# Side-chain changes in a nanobody against a bacterial histidine triad protein

The site on this bacterial histidine triad nucleotide-binding protein mixes oily side chains with carboxylates, histidines and exposed backbone. A binder has to cover the nonpolar surface without leaving the polar groups short of hydrogen-bond partners. All structures and binding effects described here were predicted by computation, not measured in a laboratory.

Target sequence: MNDSLFTKIRKGEIPGNIVYQDELCFAIEDIAPQAPIHILIIPIKEIEKVSDTSEEDINLLGHLLHVSKKIAQDHNLDNSYRLIINNGAKAGQTVFHIHVHLLGGKSLEWHPA

Starting nanobody sequence: QVQLVESGGGSVQAGGSLRLSCAASGSILSSYIMAWFRQAPGKGREGVAVIGGRSLYFDAVKGRFTISQDNAKNTLYLQMNSLKPEDTAMYYCAALRPGEPGFPALVEEGLDYWGQGTQVTVSS

Structure prediction before any mutation:
């Protein structure tokens, strides 16, 4: 199987600014940030979509949210930030490896769709 | 209908400099992720640099090349300094429509639009 884009970044095969790494996940800065802080939190396990997870992945998914909180705290965003997970192409997902968008550092308007 | 036209290629001795330009149709540079790729003889197309709100450089050119854009002129640039014979390649301008995330711009298969290329030849 071919590695995902995010796995290639983690391995250093293509460039990316890694800002966090542990045994379950890593985080990188977006190339085209949509807010002053725009970070992607990505599991090392390659699962294409949240809808493809099973009960064995519950702790992994919880860990992604926990790390998102930790990164937000490190960037002084603990009062206000947004987490977005796009599931499927019609929901805007373009890289089929689960990733959580962490957005903050400015006021975020309510635009659910 | 996005059209990308590269220019500024040529022959230069090792250690020299060149500046490549890519003229884009429409006012796309303010929202699209723009990239330079290159293809050396007998090799696949490889990334050089990508720019969105941030710039990323592939290891082979880091510290020597600078990607930039002028939104008013709708033009993407690649300043190439300290050129080496291994930089000899056809250089391509490429673009990715806005999306989340922008990382598909780092691989050939992720780009939506391509220019025709401009040749850079670096002699030893």

Numbering runs sequentially along each chain and follows no antibody scheme. Residues belong to the nanobody unless marked as the target's. Each candidate was made from, and compared with, the best design up to that point, called the reference. The starting nanobody was the first reference.

Candidate 1. Ile33Ala + Phe58Thr shortened two side chains: Ile33 in CDR1 had rested on target Ala32, and Phe58 in CDR2 on target Ile14 and Pro15. The modelled interface deteriorated sharply. No reliable binding arrangement emerged. Lost nonpolar coverage was a plausible cause, though neither change could be blamed individually.

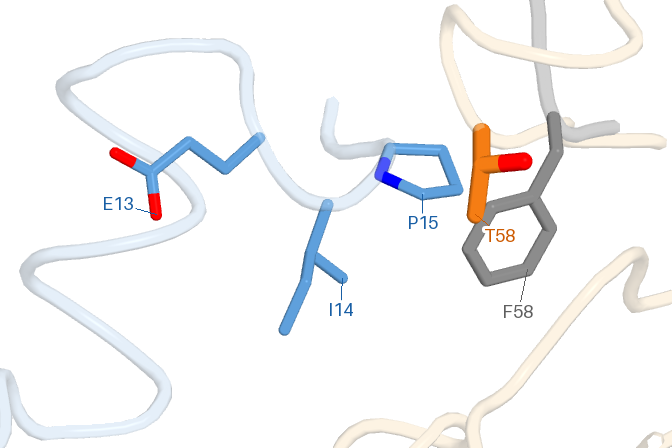
Phe58Thr near target Glu13, Ile14 and Pro15, with the old side chain gray, the new one orange and target residues blue. Each close-up shows one of several predicted models, with close polar atoms joined by dashes; the discussion ignores those that don't recur across predictions.

Candidate 2. Gly52Arg + Leu106Ile altered a CDR2 glycine that grazed target Ile31 and Ala32, and a CDR3 leucine lying against target Ile14, Pro15 and Ile31. Predicted binding was far weaker, and the nanobody could not be placed with confidence. Arginine may have lacked room, or isoleucine's branch near the backbone may have spoiled the fit.

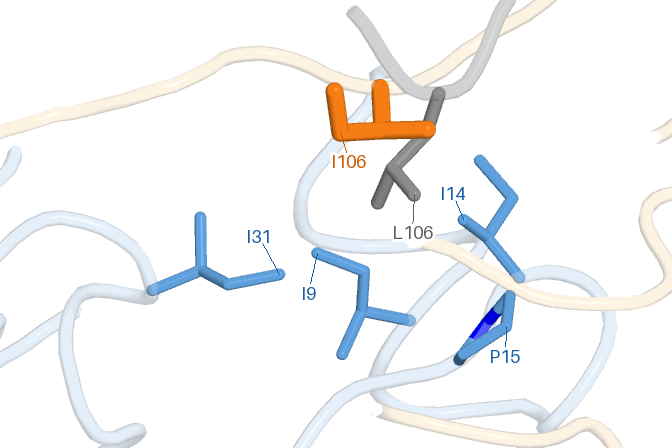
Leu106Ile beside target Ile9, Ile14, Pro15 and Ile31.

Candidate 3. In Tyr57Ala + Glu100Ile, the CDR2 tyrosine had only brushed target Pro15, while Glu100 in CDR3 had touched target His101 and hydrogen-bonded through its backbone to target Thr94. The candidate was predicted to bind more weakly. Ala57 remained peripheral and Ile100 leaned on target Thr94, but the hydrogen bond vanished and Pro101 lost target Phe6, Leu40 and Val95. A nonpolar residue at 100 may have unsettled the loop.

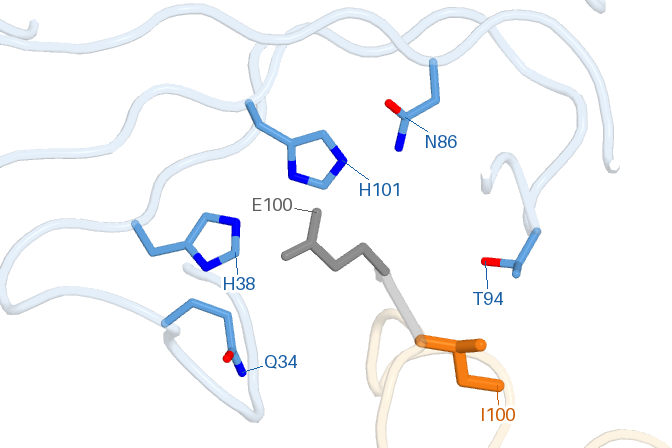
Glu100Ile among target Asn86, Thr94 and His101.

Candidate 4. Phe58Thr + Pro104Ile replaced the ring covering target Ile14 and Pro15, along with a CDR3 proline seated on target Leu5 and Val95. A large deterioration of the modelled interface followed. Thr58 kept only target Pro15, and Ile104 hardly reached target Leu5 and Thr94. New hydrogen bonds from Glu100 apparently could not offset the thinner packing.

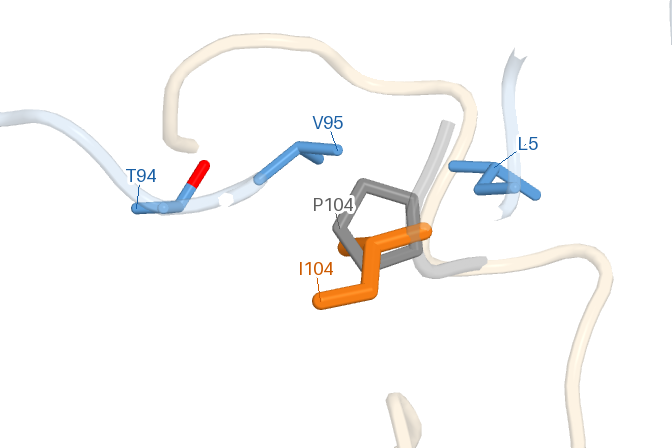
Pro104Ile next to target Leu5, Thr94 and Val95.

Candidate 5. Glu100Asp kept the negative charge but shortened the residue that had met target Thr94 and His101. It was predicted to bind much more weakly. Asp100 formed hydrogen bonds with target Asn86, His99 and His101, yet Phe103 came away from target Phe6, Asp30 and Leu40. The shorter acid may have reached its partners by pulling the loop out of position, a reminder that added hydrogen bonds can carry a cost elsewhere.

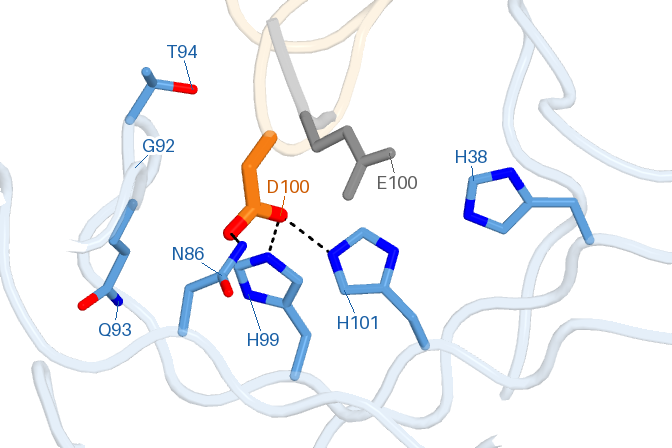
Glu100Asp with target Asn86, Gln93, Thr94, His99 and His101.

Candidate 6. Phe103Leu removed a CDR3 ring nestled among target Phe6, Ile9, Ile28, Asp30, Ile31 and Leu40. Predicted binding was essentially unchanged, and the starting design remained the reference. Leucine kept target Phe6, Ile9, Ile28 and Ile31, while the Gly102 backbone gained a hydrogen bond to target Asp30. This hydrophobic patch evidently did not require an aromatic partner.

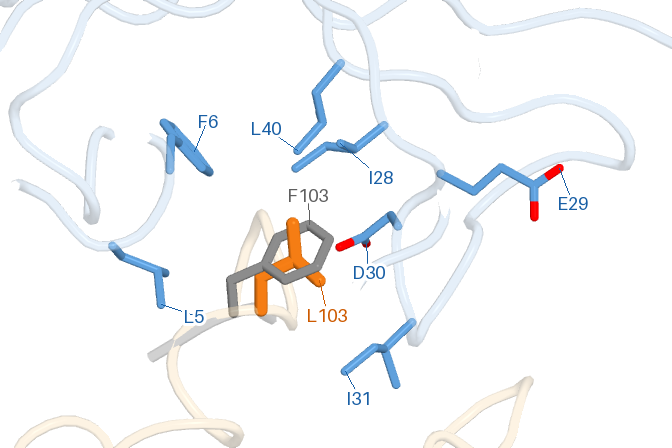
Phe103Leu amid target Phe6, Ile28, Asp30, Ile31 and Leu40.

Candidate 7. Glu100Tyr + Phe103Thr changed both the acid beside target His101 and the ring in that hydrophobic patch. The modelled interface deteriorated greatly. Tyr100 found no stable partner, Thr103 only skimmed the surface, and Pro101 lost much of its packing. Threonine was probably too small and polar to do leucine's job, although tyrosine may have contributed.

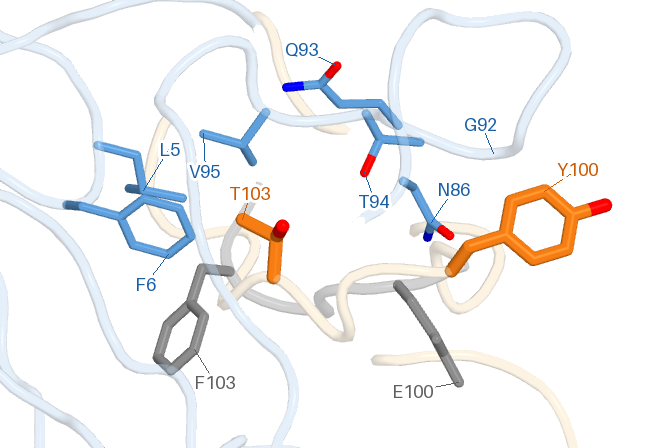
Phe103Thr and Glu100Tyr near target Leu5, Phe6, Asn86, Thr94 and Val95.

Candidate 8. Gly53Met + Leu56Ser affected CDR2, where Gly53 had made a backbone-to-backbone hydrogen bond with target Ile31 and Leu56 had covered target Pro15 and Ile31. Binding was predicted to be far weaker. The model settled on no dependable complex. Methionine could have crowded the backbone pairing, while serine offered little to a nonpolar surface.

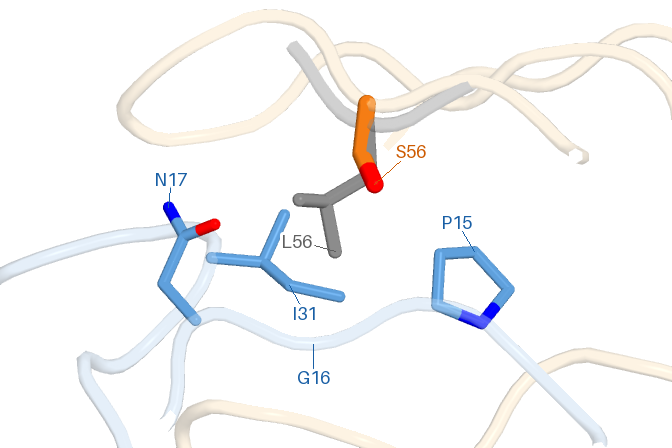
Leu56Ser, laid onto the reference pose, with target Pro15, Gly16, Asn17 and Ile31.

Candidate 9. Val50Leu + Phe103His enlarged a CDR2 valine touching target Ile31 and put a polar ring in place of the phenylalanine by target Phe6 and Ile28. The result was a much poorer modelled interface. Leu50 scarcely met target Ile31. His103 lay against target Leu5, Ile9 and Ile31 and hydrogen-bonded to the backbone of target Pro15, suggesting that it had left part of the oily patch for a polar partner.

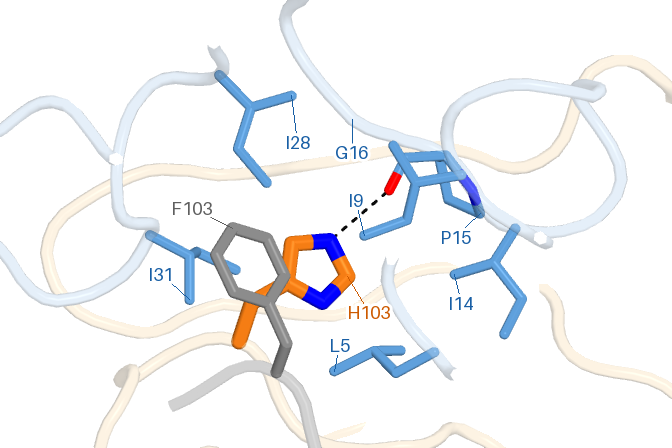
Phe103His near target Leu5, Ile9, Pro15 and Ile31.

Candidate 10. Gly53Asp + Glu100Tyr replaced the glycine paired with target Ile31 and the glutamate next to target Thr94 and His101. The modelled interface deteriorated. Asp53 preserved the backbone bond and touched target Pro33, but Arg54 lost its own backbone bond to target Ile31. Tyr100 turned to target Gln34 and His38. Either displacement might have accounted for the decline.

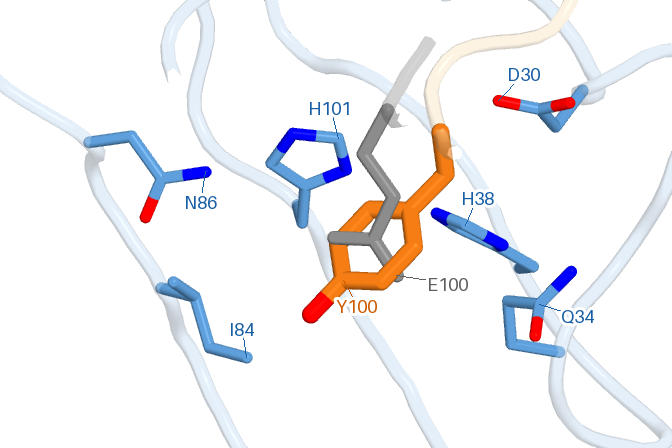
Glu100Tyr with target Gln34, His38, Asn86 and His101.

Candidate 11. Leu56Pro changed only the leucine spanning target Pro15 and Ile31. This candidate was predicted to bind far more weakly, with no trustworthy placement on the target. Proline has less reach, lacks a backbone NH and restricts the chain, so it may have disrupted both the packing and the shape of CDR2.

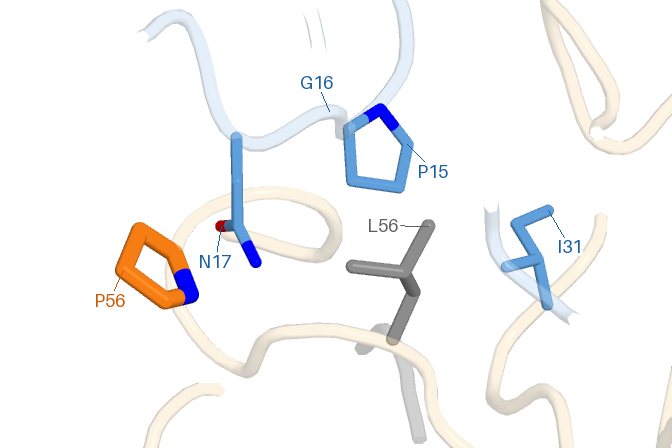
Leu56Pro, superimposed on the reference pose, beside target Pro15, Gly16, Asn17 and Ile31.

Candidate 12. Leu56Gly + Phe103Ile removed one side chain that had contacted target Ile31 and reshaped another. The modelled interface deteriorated severely. Gly56 made only glancing contact, Phe58 lost target Ile14, and Ile103 packed against just target Leu5 and Phe6. Both changes appeared to uncover nonpolar surface, so isoleucine's own effect remained uncertain.

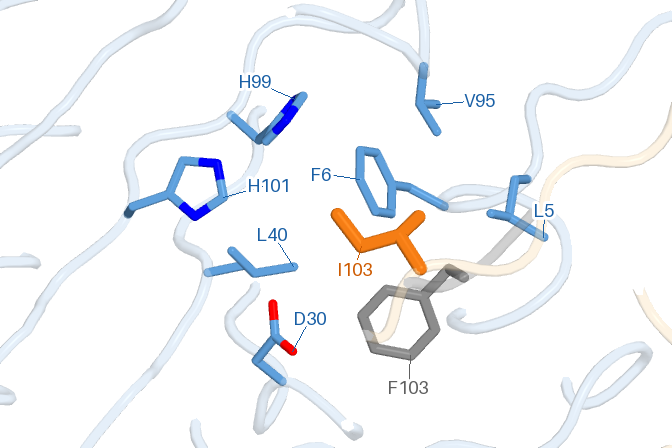
Phe103Ile by target Leu5, Phe6, Asp30 and Leu40.

Candidate 13. Phe58His exchanged the ring on target Ile14 and Pro15 for a smaller, more polar one. Predicted binding weakened greatly. His58 barely reached target Pro15, and a new contact between Val107 and target Ile14 did not compensate. A ring alone was apparently insufficient here, where hydrophobic bulk seemed to matter.

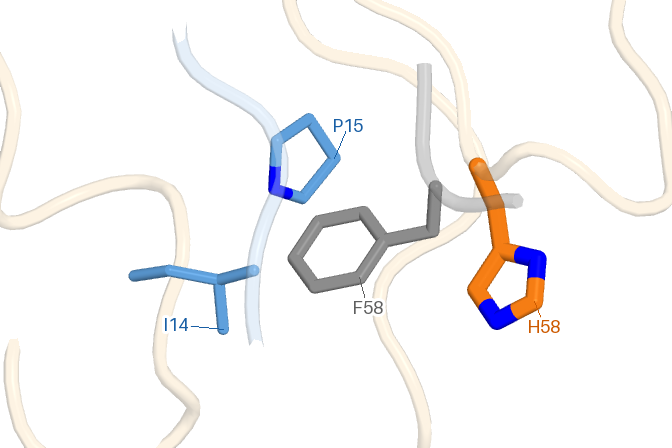
Phe58His against target Ile14 and Pro15.

Candidate 14. Arg54Ser + Phe58Ile changed the same phenylalanine and a CDR2 arginine, which had formed a salt bridge with target Glu29, hydrogen-bonded to the backbone of target Asp30 and Ile31, and touched target Pro33. The pair was predicted to bind more weakly. Ser54 hydrogen-bonded to target Glu29, and Ile58 covered target Glu13, Ile14 and Pro15. However, the nanobody shifted and Glu100 lost target Thr94 and His101, so local contacts may have come at the expense of CDR3.

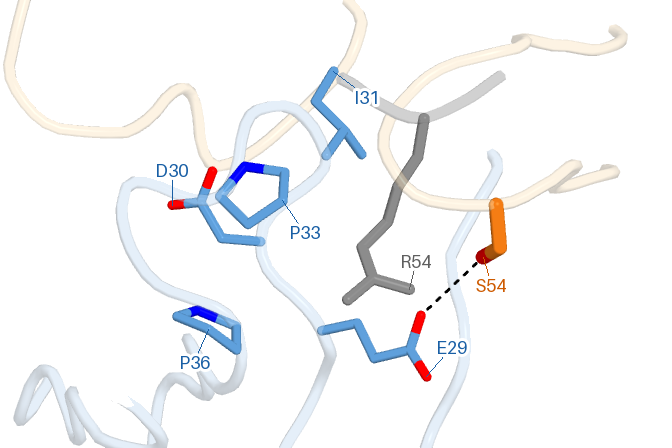
Arg54Ser near target Glu29, Asp30, Ile31 and Pro33.

Candidate 15. Gly53Ser + Phe103Asp altered the glycine bonded to target Ile31 and the ring packed by target Phe6, Asp30 and Leu40. The modelled interface deteriorated drastically, leaving no credible bound arrangement. Burying a carboxylate among oily groups and near another acid would be costly, though serine's share was unknown.

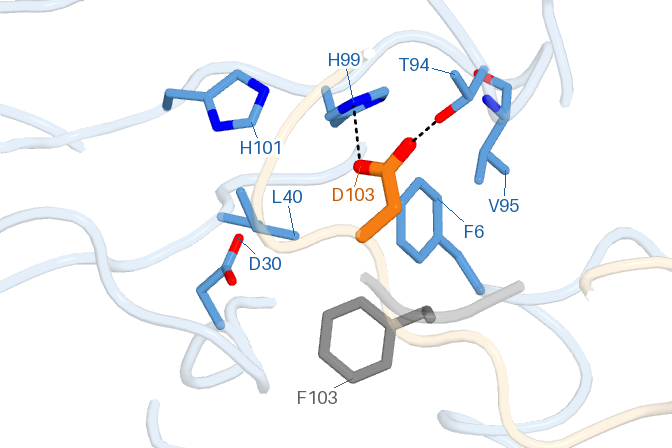
Phe103Asp with target Phe6, Asp30, Leu40 and Val95.

Candidate 16. Arg54Tyr + Phe103Leu replaced the arginine salt-bridged to target Glu29 and the ring in the hydrophobic patch. The modelled interface improved, and this became the reference. Tyr54 lay along target Asn17, Glu29, Asp30 and Ile31, hydrogen-bonding to the backbone of that glutamate. Leu103 touched target Phe6 and Ile31, and Gly102 again bonded to target Asp30. Since Phe103Leu alone had been neutral, the gain probably came from tyrosine's broad face, by itself or in concert with leucine.

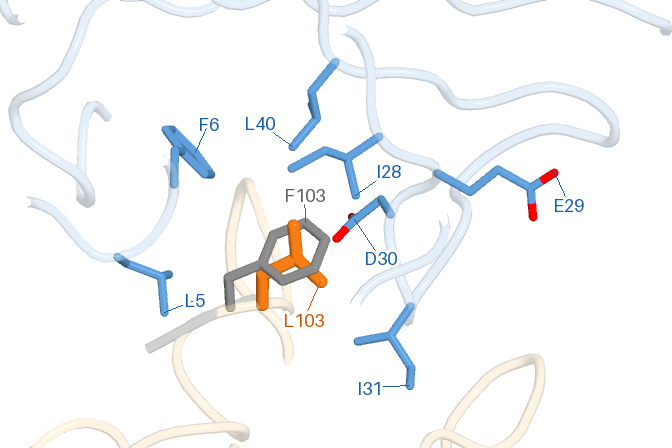
Phe103Leu among target Phe6, Ile28, Asp30 and Ile31.

Candidate 17. Leu56Ala + Pro104Asn changed the leucine now covering target Pro15, Gly16 and Ile31, and the proline on target Leu5 and Val95. Binding was predicted to be much weaker than for the new reference. Ala56 retained only target Pro15, while Asn104 traded its packing for a hydrogen bond to target Thr94. Both changes gave up nonpolar contact, a likely source of the loss.

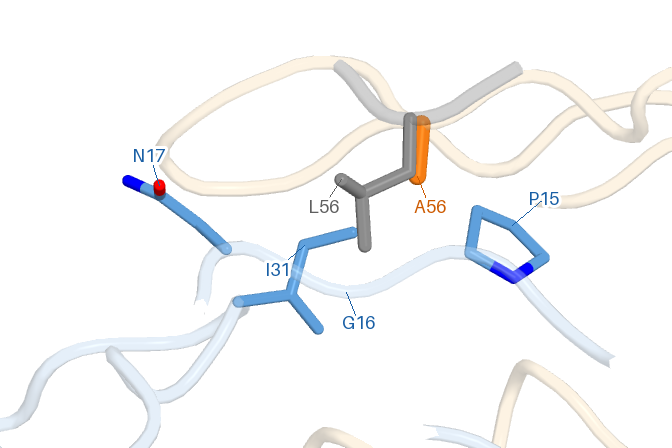
Leu56Ala beside target Pro15, Gly16, Asn17 and Ile31.

Candidate 18. Pro101Ser replaced a CDR3 proline packed against target Phe6, Leu40, Val95 and His99. The candidate was predicted to bind more tightly and became the reference, retaining Tyr54 and Leu103. Ser101 hydrogen-bonded to target Asp30, Pro98 reached target Ala32, and Glu100 settled against target Gln93 and Thr94. A hydroxyl partner for the carboxylate, perhaps helped by a freer backbone, seemed to outweigh the packing given up.

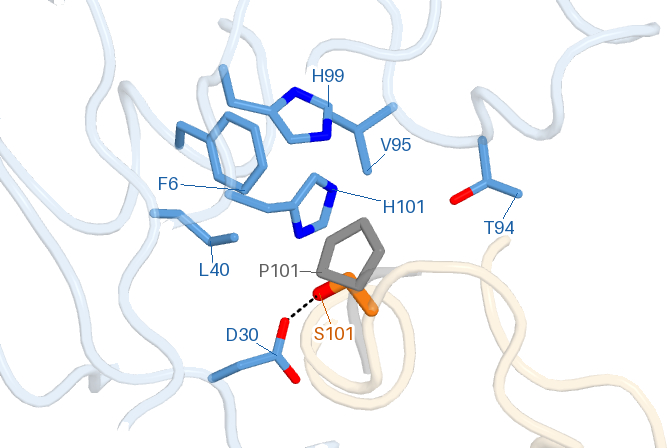
Pro101Ser with target Phe6, Asp30, Leu40, Val95 and His99.

Candidate 19. Leu103Phe restored the original ring where leucine now touched target Ile28, Asp30 and Ile31. The modelled interface deteriorated, so leucine stayed. Phenylalanine reached more widely, including target Leu5, Phe6, Ile9 and Leu40, but Ile33 lost target Ile31 and Pro104 lost target Leu5. The ring may have displaced its neighbors. An exchange that had been neutral in the starting design thus mattered alongside Tyr54 and Ser101.

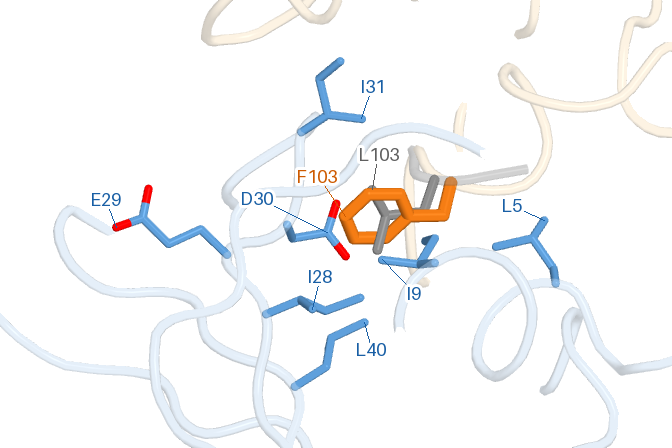
Leu103Phe amid target Leu5, Ile9, Ile28, Asp30, Ile31 and Leu40.

The best design overall was candidate 18, carrying Arg54Tyr + Pro101Ser + Phe103Leu. It had a confidently modelled interface and was predicted to bind far more tightly than the starting nanobody.

Final nanobody sequence: QVQLVESGGGSVQAGGSLRLSCAASGSILSSYIMAWFRQAPGKGREGVAVIGGYSLYFDAVKGRFTISQDNAKNTLYLQMNSLKPEDTAMYYCAALRPGESGLPALVEEGLDYWGQGTQVTVSS

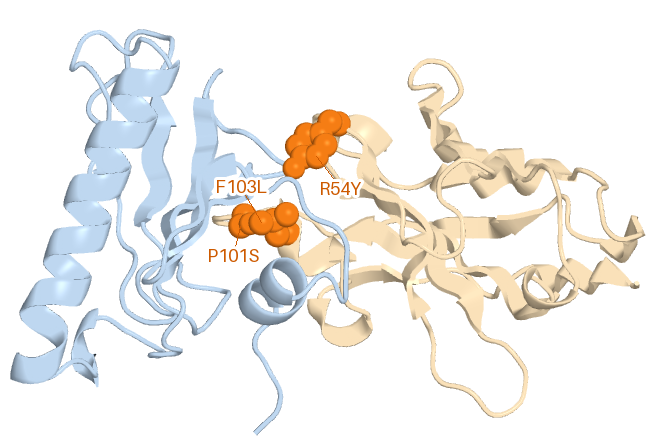
The final complex, with the target pale blue, the nanobody pale orange and side chains that differ from the start shown as orange spheres.

For this target, the predictions favored a hydrophobic cover over its Ile14, Pro15 and Ile31, with Leu56 and Phe58 providing the best-supported anchors. Ile33, Val50, Leu106 and the backbone bond from Gly53 also surrounded target Ile31, while Pro104 and Val107 covered target Leu5. Where these supporting positions were changed, it was always in pairs, leaving their individual importance less certain. At 54, the favored design used a tyrosine that combined packing with a hydrogen bond, and did without the original salt bridge.

In CDR3, the predictions favored a medium-sized aliphatic leucine at 103 and a small hydrogen-bond donor at 101, where serine joined the Gly102 backbone in engaging target Asp30. Position 100 was best served by full-length glutamate, which in the final model hydrogen-bonded to target Asn86, Thr94, His99 and His101. The predictions argued against shortening that acid, putting proline or small residues at 56, and placing polar groups at 58 or 103. They also cautioned against judging a change by its own new contacts, since these often came with losses elsewhere in the interface.